Side-chain changes in a nanobody directed at the Obg domain

The target was the Obg domain of the GTPase Obg from Mesomycoplasma hyopneumoniae.

Target sequence: MRFVDYVSIEVVAGKGGDGIISFRREAHVDKGGPDGGDGGWGGSIYFVGDSGMNTLLPFYQTKKIFGYNGENGRPKRQTGANGKDIFIKVPLGTQVFLKKSLICDIILEKKYLIAKGGRGGLGNFHFRNSKNKAPRISENGELGQNFYLDLQLKVM

Starting nanobody, numbered sequentially rather than by an antibody scheme: QVQLQESGGGLVQAGGSLRLSCTTSGRIFSNYPISWFRQAPGEEREFVGAIILIADQTDYADSVKGRFTISRDNAKNTFYLQMNSLKTEDTAVYYCAATEGNPSRNADNYDYWGQGTQVTVSS

Backbone model:
């Protein structure tokens, strides 16, 4: 079995979904008020410590890890679904470095947040005010966190 | 230079099963997320399911959850969509797709598409 104790990878958490611009369609009204829904959150990336794993070999073949994007909002104030979080097993004793700084030491069999998904954007419903009762603006979703990481497996 | 080719479509009676294949070529079998979409006539492309290989994680549309399963054969650079308990509303052209970025249930986020394979479910 090939042993790998060091890898460099890129992680990209999911983008939040966009809020949308939409208006209610009601009988007897030419223009309804805003009803654009919010985007959902982008999916986050976690590492999970695993006592049954003893090598970083799986990461030798996979250098880029992408989380799921969140879905855009929809009419009728419907919030888009969140992107699914992903959970990637790593050996116990894995150290995670960002720009040579240790940011996480995987010593327990639990999940560790590595890259947070982006916040969903607000739909036009949130921008109504006394001066603009039918706003034509919305908020884009935020990008998820994007890191270049070094993983170092240490014998405990 | 990612190339995708679907196969395995055909005519099947309701309640039957089919297995679709997505053979990948080019440089990026193991790094790019692979998703399945479908498109009925006059409809937009609809998400069916996705797999993220490093996490061994799948995600399915509610309409197919429990009936469809995504799997892979690394030796053949091939992904599979096993479709069981087929219904007439599953009739569509099925596509596999890949992206150089984050996977999404929105078809517009995908850069590479196969040509599609027709699945027809008769009553």
């Amino acid at each position: 079995m090939r042993f790998v104790d060091y890898v460099s990878i890129e992680v990209v958490a999911g983008k939040g979904g966009d809020g949308i611009i939409s208006f209610r369609r009601e009988a007897h009204v030419d223009k309804g008020g805003p009803d654009g829904g919010d985007g959902g959150w982008g999916g986050s990336i976690y590492f999970v410590g695993d006592s049954g794993m003893n090598t970083l070999l799986p990461f030798y073949q996979t250098k880029k890890i992408f989380g799921y994007n969140g879905e855009n909002g929809r009419p009728k104030r419907q919030t888009g679904a969140n992107g699914k979080d992903i959970f990637i097993k790593v050996p116990l004793g894995t150290q995670v470095f960002l720009k040579k700084s240790l940011i996480c030491d995987i010593i327990l069999e639990k999940k560790y947040l590595i890259a947070k998904g982006g916040r969903g954007g607000l739909g036009n419903f949130h921008f109504r005010n006394s001066k603009n009762k039918a706003p034509r603006i919305s908020e884009n979703g935020e990008l998820g966190q994007n890191f270049y990481l070094d993983l170092q497996l240490k014998v405990m | 230079q990612v190339q995708l080719q679907e196969s395995g479509g055909g005519l099947v009676q309701a309640g039957g099963s089919l297995r679709l294949s997505c053979t990948t070529s080019g440089r990026i079998f193991s790094n790019y997320p692979i998703s399945w979409f479908r498109q009925a006539p006059g409809e937009e492309r609809e998400f069916v399911g996705a797999i993220i290989l490093i996490a061994d994680q799948t995600d399915y549309a509610d309409s197919v959850k429990g009936r469809f399963t995504i799997s892979r054969d690394n030796a053949k650079n091939t992904f599979y969509l096993q479709m069981n308990s087929l219904k007439t509303e599953d009739t569509a052209v099925y596509y596999c797709a890949a992206t150089e970025g984050n996977p999404s249930r929105n078809a517009d986020n995908y850069d590479y598409w196969g040509q599609g394979t027709q699945v027809t479910v008769s009553s």

All structures and binding outcomes described here were computed, and none was measured.

1. The first mutant carried isoleucine in place of Ala55 and phenylalanine in place of Gln57, both in CDR2. Ala55 had grazed target residues Ile86 to Ile88, while Gln57 had touched Ile86 and hydrogen-bonded to the target backbone at Asp85 and Phe87. Modeling suggested that the binder lost much of its affinity, so the starting sequence remained the working design. Ile55 rested on target Ile88, and Phe57 on target Lys84 and Ile86. These nonpolar contacts probably could not repay the lost hydrogen bonds, although neither mutation was tested alone.

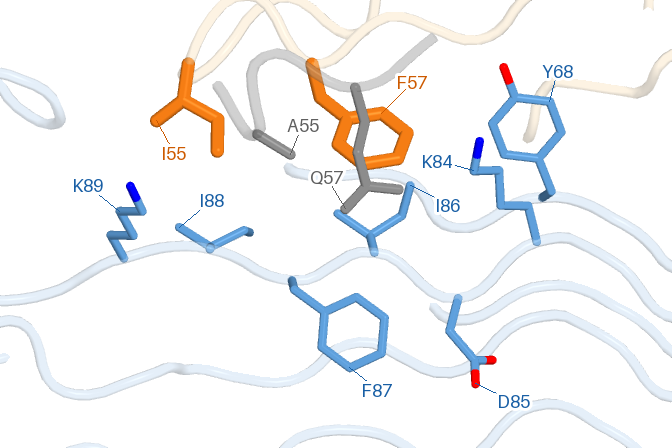
Phenylalanine in place of Gln57 and isoleucine in place of Ala55 beside target Lys84 to Lys89, with old side chains gray, new ones orange and target residues blue. Throughout, dashed lines are the polar contacts of just the one model drawn; only those that persist from model to model count as bonds in the text.

2. This mutant had tryptophan in place of Ile52 in CDR2, with leucine in place of Gly101 and serine in place of Asn106 in CDR3. Ile52 had lain against target Tyr68 and Ile86, whereas the other two had only brushed target Phe66 and Asn72, respectively. Our calculations indicated that the combination strongly disfavored complex formation. Trp52 added contacts with target Phe66 and Gly67 and a hydrogen bond to Tyr68, but binder Ile54 left target Pro58 and Ile65. The bulky indole may have displaced neighboring packing.

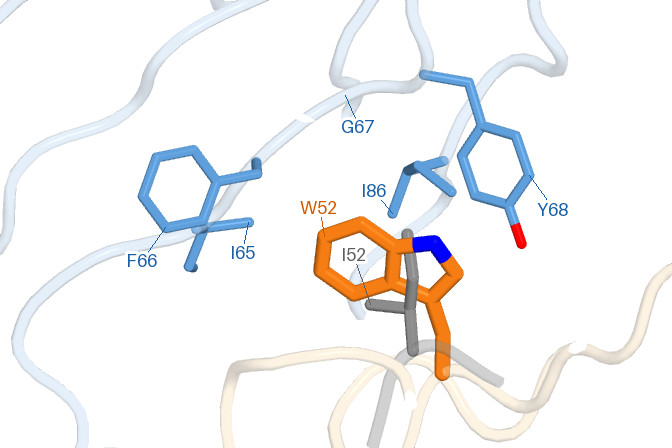
Tryptophan in place of Ile52, with target Phe66, Tyr68 and Ile86.

3. CDR3 received glutamine in place of Asn102 and tyrosine in place of Pro103. Asn102 had touched target Phe66 and Asn69 and hydrogen-bonded to the target backbone at Val12, Ala13 and Gly67. Pro103 had covered target Phe66 to Tyr68 and shared a backbone hydrogen bond with Asn69. Applied to the working design, the pair was predicted to disfavor binding severely. No reliable bound arrangement emerged, perhaps because the larger side chains did not fit against this strand.

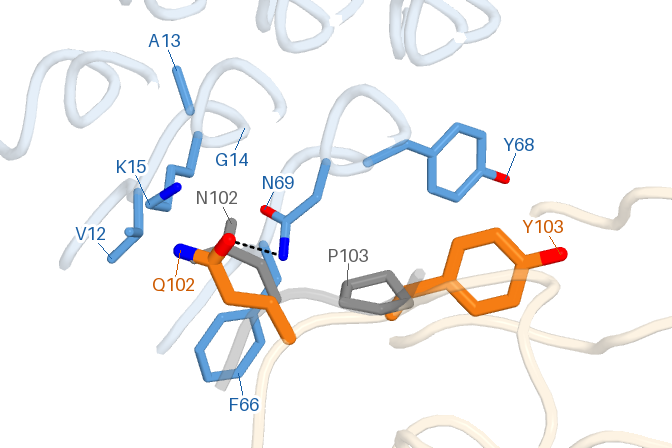
Glutamine in place of Asn102 and tyrosine in place of Pro103, near target Val12 to Lys15, Phe66, Tyr68 and Asn69.

4. Glycine in place of Asn31 in CDR1 was combined with proline in place of Asn102 and lysine in place of Asn106. Asn102 had bonded to the target backbone, while Asn31 had skimmed target Gln61 to Lys64, and Asn106 target Asn72. Modeling suggested that the binder gained affinity, and this mutant became the working design. Pro102 lay on target Phe66 and Asn69 without the former hydrogen bonds, Gly31 made only light contact, and Lys106 had no lasting partner. Binder Phe29 now met target Lys63, and binder Ser30 hydrogen-bonded to target Thr62. Proline may have stiffened CDR3 while glycine let CDR1 settle, but their contributions were not separated.

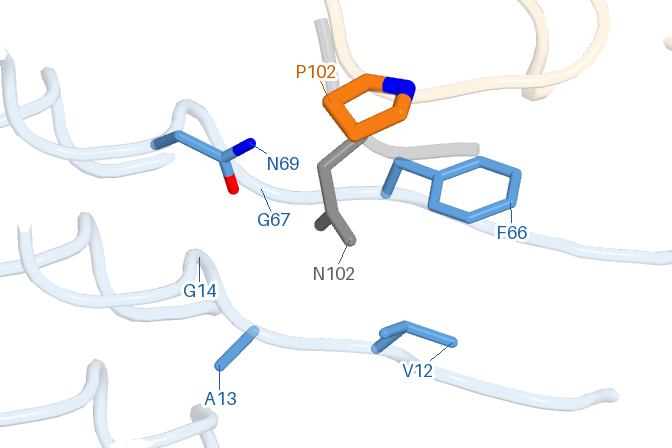
Proline in place of Asn102, with target Val12 to Gly14, Phe66, Gly67 and Asn69.

5. Lysine in place of Asp108 and methionine in place of Tyr110 altered two CDR3 positions that lacked persistent target contact. Our calculations indicated that the pair slightly favored complex formation, and both mutations were carried forward. Neither new residue engaged the target steadily, so the contacts did not explain the gain.

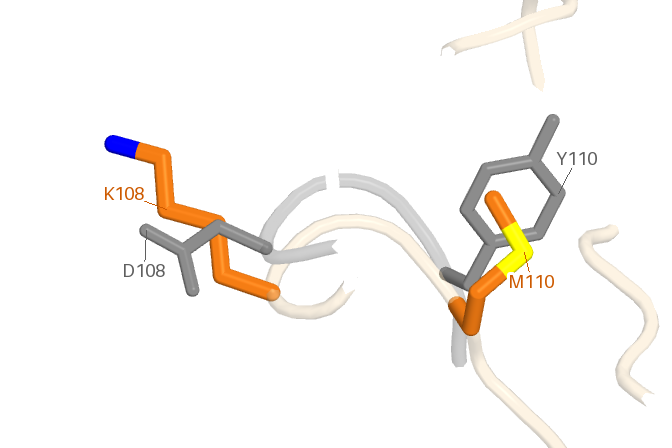
Lysine in place of Asp108 and methionine in place of Tyr110, with no target residue close enough to draw.

6. This mutant had glutamate in place of Asp59 in CDR2 and tryptophan in place of Glu100 in CDR3. Asp59 had formed a salt bridge with target Lys84, and Glu100 had grazed target Phe66. In the working design, these mutations were predicted to disfavor binding. Glu59 kept the bridge and leaned on target Tyr68, Trp100 remained peripheral, and binder Pro102 parted from target Asn69. Either the longer acid or the poorly buried indole could have been responsible.

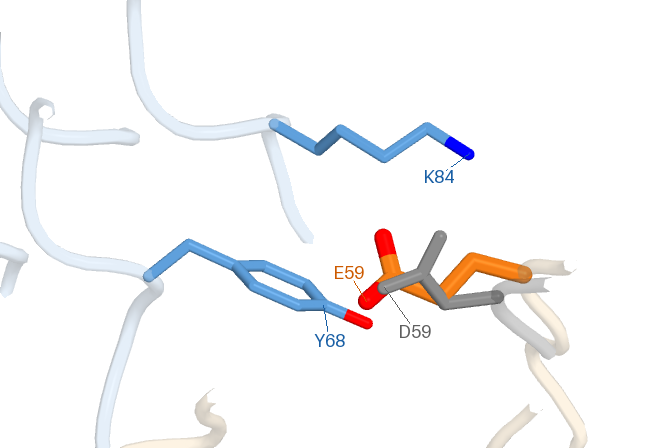
Glutamate in place of Asp59, with target Tyr68 and Lys84.

7. Valine in place of Ile52 shortened the CDR2 side chain that had rested on target Tyr68 and Ile86. Modeling suggested that the binder lost affinity. Val52 still reached both residues, but binder Pro102 and Pro103 lost contact with target Asn69 and Gly67, respectively. Being a carbon smaller, valine probably filled this hydrophobic patch less well, at least in this sequence background.

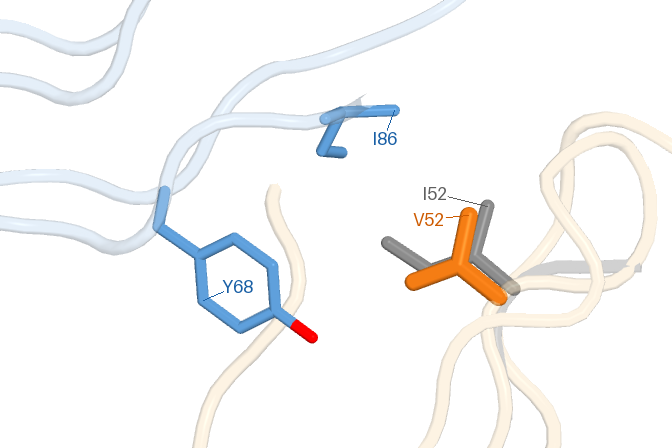
Valine in place of Ile52, with target Tyr68 and Ile86.

8. Isoleucine in place of Ala55 was joined by arginine in place of Gln57 and phenylalanine in place of Gly101. Gln57 had bonded to the backbone of target Asp85 and Phe87, while the two small residues had made only glancing contacts. Our calculations indicated that the set strongly disfavored complex formation. The binder could not be placed with confidence, so crowding by the larger side chains and loss of the glutamine's bonds remained conjectures.

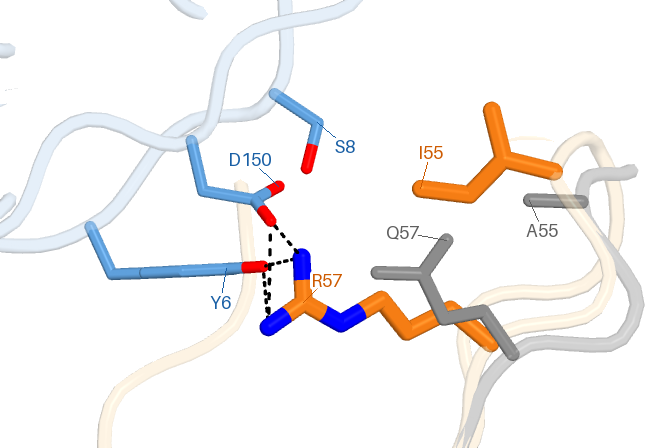
Arginine in place of Gln57 and isoleucine in place of Ala55, with the old binder overlaid on the new pose near target Tyr6, Ser8 and Asp150.

9. The next mutant had leucine in place of Phe29 in CDR1 and valine in place of Pro103 in CDR3. Phe29 had touched target Lys63, and Pro103 target Phe66 to Tyr68. Applied to the working design, the pair was expected to disfavor binding greatly. Both new residues kept those partners, and Val103 even formed backbone hydrogen bonds with target Gly67 and Asn69, though binder Pro102 left the latter. The contacts hardly explained so large a loss, which might have reflected the missing proline rigidity or aromatic surface.

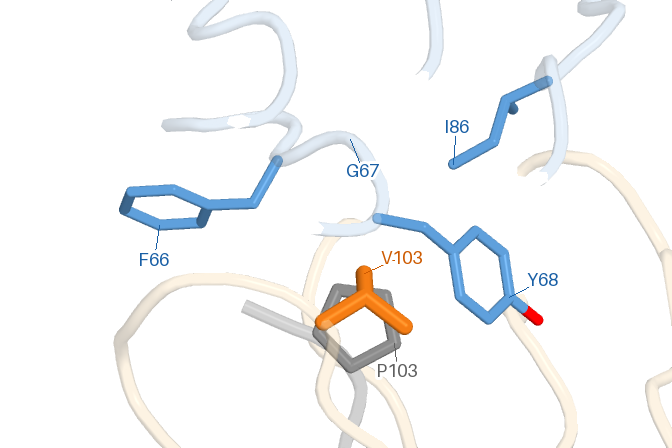
Valine in place of Pro103, with target Phe66 to Tyr68 and Ile86.

10. Tryptophan in place of Ile52 was paired with serine in place of Pro102. The isoleucine had contacted target Tyr68 and Ile86, and the proline target Phe66 and Asn69. Modeling suggested a large loss of affinity and gave no dependable complex. Excess bulk at position 52 would agree with mutant 2, but a more flexible CDR3 could also have contributed.

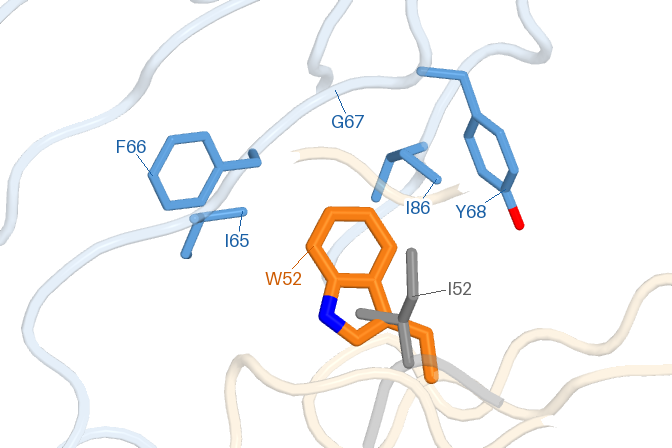
Tryptophan in place of Ile52, beside target Ile65 to Tyr68 and Ile86.

11. Isoleucine in place of Pro102 and valine in place of Pro103 changed the CDR3 pair that had spanned target Phe66 to Asn69. Our calculations indicated that this strongly disfavored complex formation. New contacts could not be assigned reliably. Since both replacements were hydrophobic, the prolines probably offered something beyond nonpolar surface, such as compact shape and a restrained backbone.

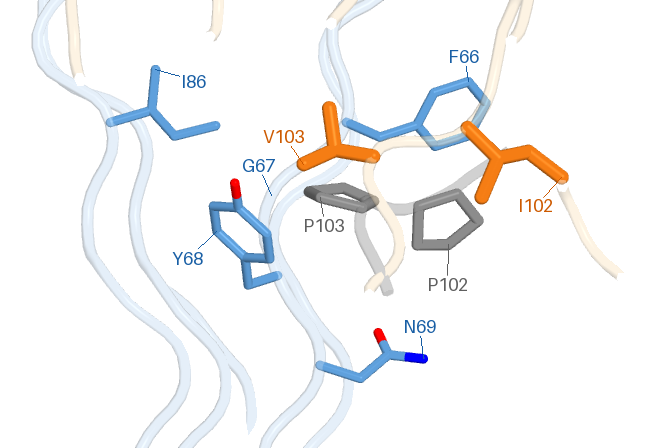
Isoleucine in place of Pro102 and valine in place of Pro103, with target Phe66 to Asn69.

12. Tyrosine in place of Pro103 was examined alone, at the position facing target Phe66, Gly67 and Tyr68. In the working design, it was predicted to disfavor binding severely, and the binder's placement became uncertain. This mutation was thus sufficient for a loss like that of mutant 3, plausibly because a large aromatic ring could not lie as close to the strand as proline did.

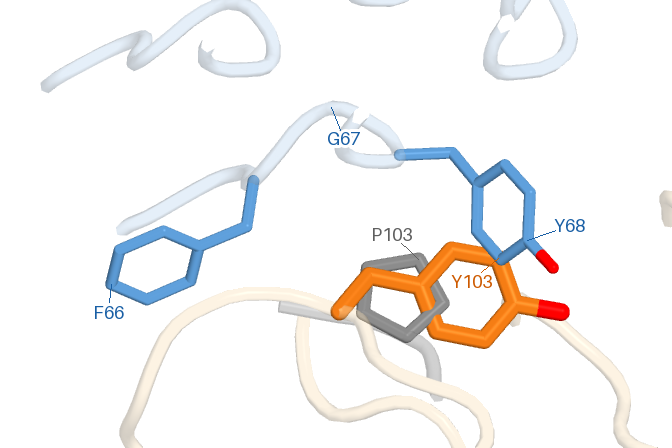
Tyrosine in place of Pro103, with target Phe66, Gly67 and Tyr68.

13. This mutant carried asparagine in place of both Ser30 and Gly31, with glycine in place of Lys108. Ser30 had hydrogen-bonded to target Thr62, Gly31 had skimmed target Thr62 and Lys64 to Phe66, and Lys108 had lacked a stable partner. Modeling suggested that the binder lost affinity. Asn30 and Asn31 bonded to the target backbone at Pro58 and Lys64, respectively, but binder Ile54 exchanged target Pro58, Ile65 and Ile88 for Thr62. The new polar contacts may have come at the expense of hydrophobic burial.

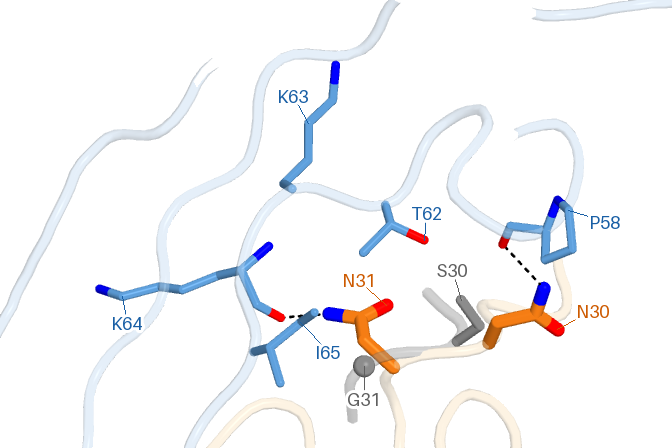
Asparagine in place of Ser30 and Gly31, with target Pro58 and Thr62 to Ile65.

14. Tyrosine in place of Phe29 added a hydroxyl to the CDR1 ring that had lain against target Lys63. Our calculations indicated that it slightly favored complex formation, and it entered the working design. Tyr29 kept the lysine contact, while binder Ser30 gained a backbone hydrogen bond with target Gln61. The more polar ring may have suited its charged neighbor and subtly improved the seating of the loop.

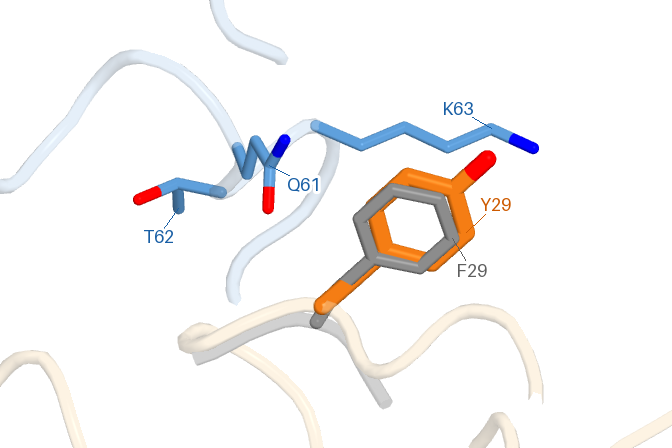
Tyrosine in place of Phe29, with target Gln61, Thr62 and Lys63.

15. Asparagine in place of Ser30 was combined with valine in place of Ile52. Ser30 had bonded to target Gln61 and Thr62, and Ile52 had touched target Tyr68 and Ile86. Applied to the working design, the pair was predicted to be roughly binding-neutral and was not adopted. Asn30 kept the bond to target Gln61, rested on Thr62 and bonded to the Pro58 backbone, while Val52 retained only target Ile86. Given mutant 7, the asparagine may have offset a cost of valine, although Tyr29 was now present too.

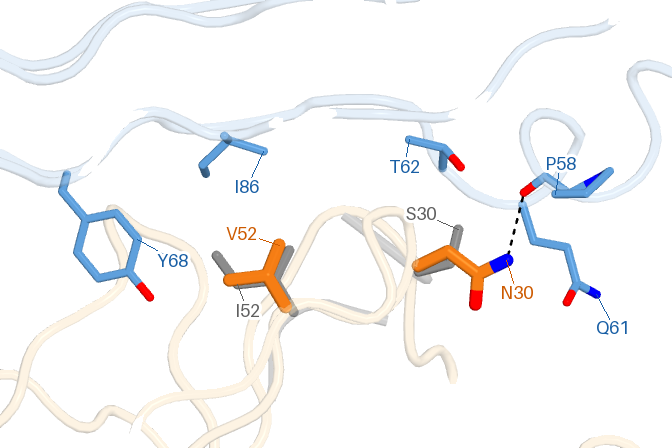
Asparagine in place of Ser30 and valine in place of Ile52, with target Pro58, Gln61, Thr62, Tyr68 and Ile86.

16. Arginine in place of Lys108 preserved the charge at a CDR3 position without regular target contact. Modeling suggested that the binder retained about the same affinity, and lysine was kept. Arginine likewise found no lasting partner, consistent with the two being interchangeable away from the interface.

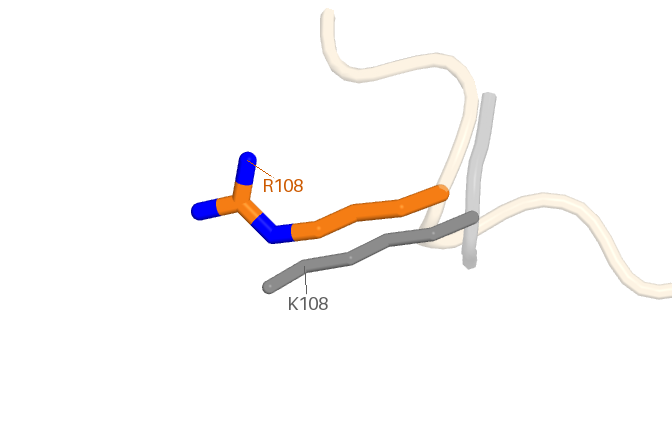
Arginine in place of Lys108, with no target residue near enough to show.

17. This mutant had tyrosine in place of Ala55, tryptophan in place of Asp59 and leucine in place of Pro102. On the target, the alanine had brushed Ile86 to Ile88, the aspartate had paired with Lys84, and the proline had covered Phe66 and Asn69. Our calculations indicated that the set strongly disfavored complex formation, leaving no trustworthy bound geometry. Added bulk, the missing salt bridge and a looser loop were all possible causes.

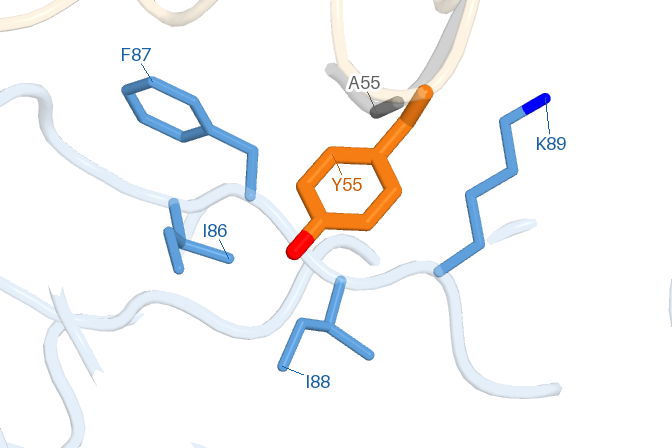
Tyrosine in place of Ala55, with the old binder overlaid on the new pose beside target Ile86 to Lys89.

18. CDR1 received phenylalanine in place of Tyr29 and asparagine in place of both Ser30 and Gly31. Tyr29 had touched target Lys63, Ser30 had bonded to target Gln61 and Thr62, and Gly31 had made only light contact. In the working design, these mutations were predicted to disfavor binding. Phe29 met target Gln61 and Lys63, Asn30 traded the serine's bonds for one to target Pro58, and Asn31 pressed against target Thr62, Lys64 and Ile65. As in mutant 13, a side chain at position 31 may have hindered the loop despite adding contacts, though its effect was not isolated.

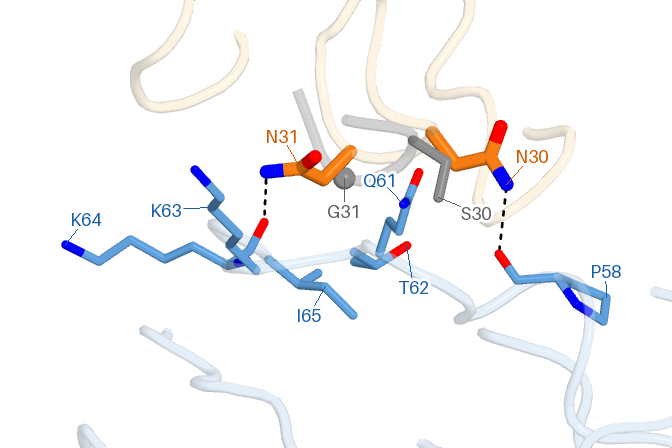
Asparagine in place of Ser30 and Gly31, with target Pro58 and Gln61 to Ile65.

19. Asparagine in place of Ser30 was paired with serine in place of Glu100. Ser30 had bonded to target Gln61 and Thr62, and Glu100 had scarcely reached target Phe66. Modeling suggested essentially unchanged affinity, and the working design stood. Asn30 kept the bond to target Gln61 and exchanged Thr62 for Pro58, while Ser100 stayed marginal. One hydrogen bond apparently substituted for another when binder Gly31 was retained.

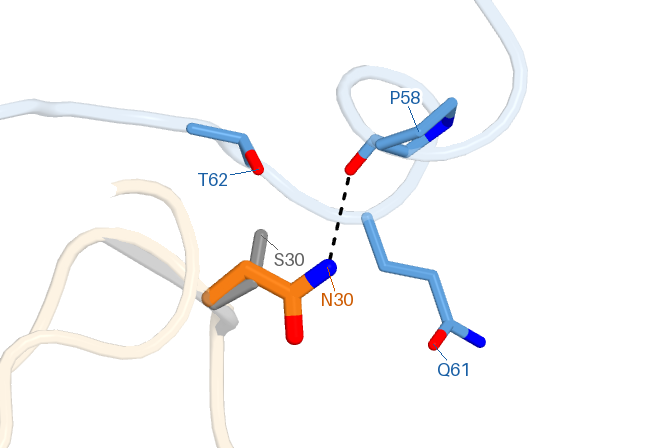
Asparagine in place of Ser30, with target Pro58, Gln61 and Thr62.

The best design overall was mutant 14, which was predicted to bind far better than the starting nanobody and had a confidently modeled interface. It had acquired Tyr29, Gly31, Pro102, Lys106, Lys108 and Met110.

Final sequence: QVQLQESGGGLVQAGGSLRLSCTTSGRIYSGYPISWFRQAPGEEREFVGAIILIADQTDYADSVKGRFTISRDNAKNTFYLQMNSLKTEDTAVYYCAATEGPPSRKAKNMDYWGQGTQVTVSS

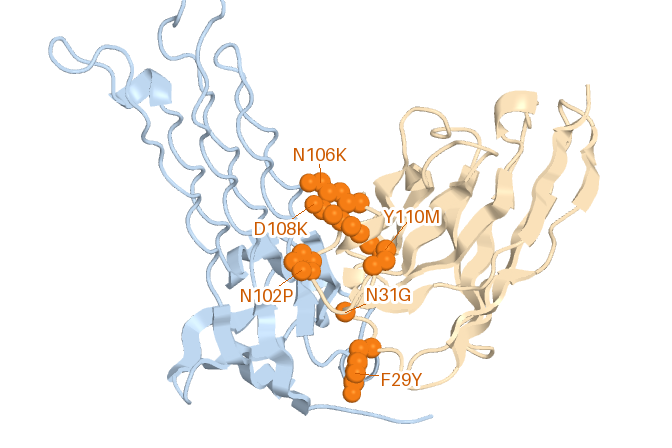
The whole final complex, with the target pale blue, the binder pale orange and side chains that differ from the start shown as orange spheres.

Taken together, the predictions favored compact side chains fitted closely against the target's strands. In CDR3, they favored prolines at 102 and 103 over target Phe66 to Asn69, and every mutant that replaced either proline fared much worse. In CDR2, they favored a medium-sized aliphatic residue, Ile52, on target Tyr68 and Ile86, an amide at 57 to bond with the target backbone at Asp85 and Phe87, and a short acid at 59 opposite target Lys84. Binder Ile54 covered target Pro58, Phe59, Ile65 and Ile88 but was never varied. In CDR1, the preferred arrangement was tyrosine at 29 against target Lys63, a small hydrogen-bonding residue at 30, and glycine at 31.

The predictions argued against tyrosine at binder position 103 and, on the less direct evidence of combined mutations, against bulky residues at 52, 55, 57 and 101. Extra contacts alone were a poor guide, since several mutants gained them while losing predicted affinity.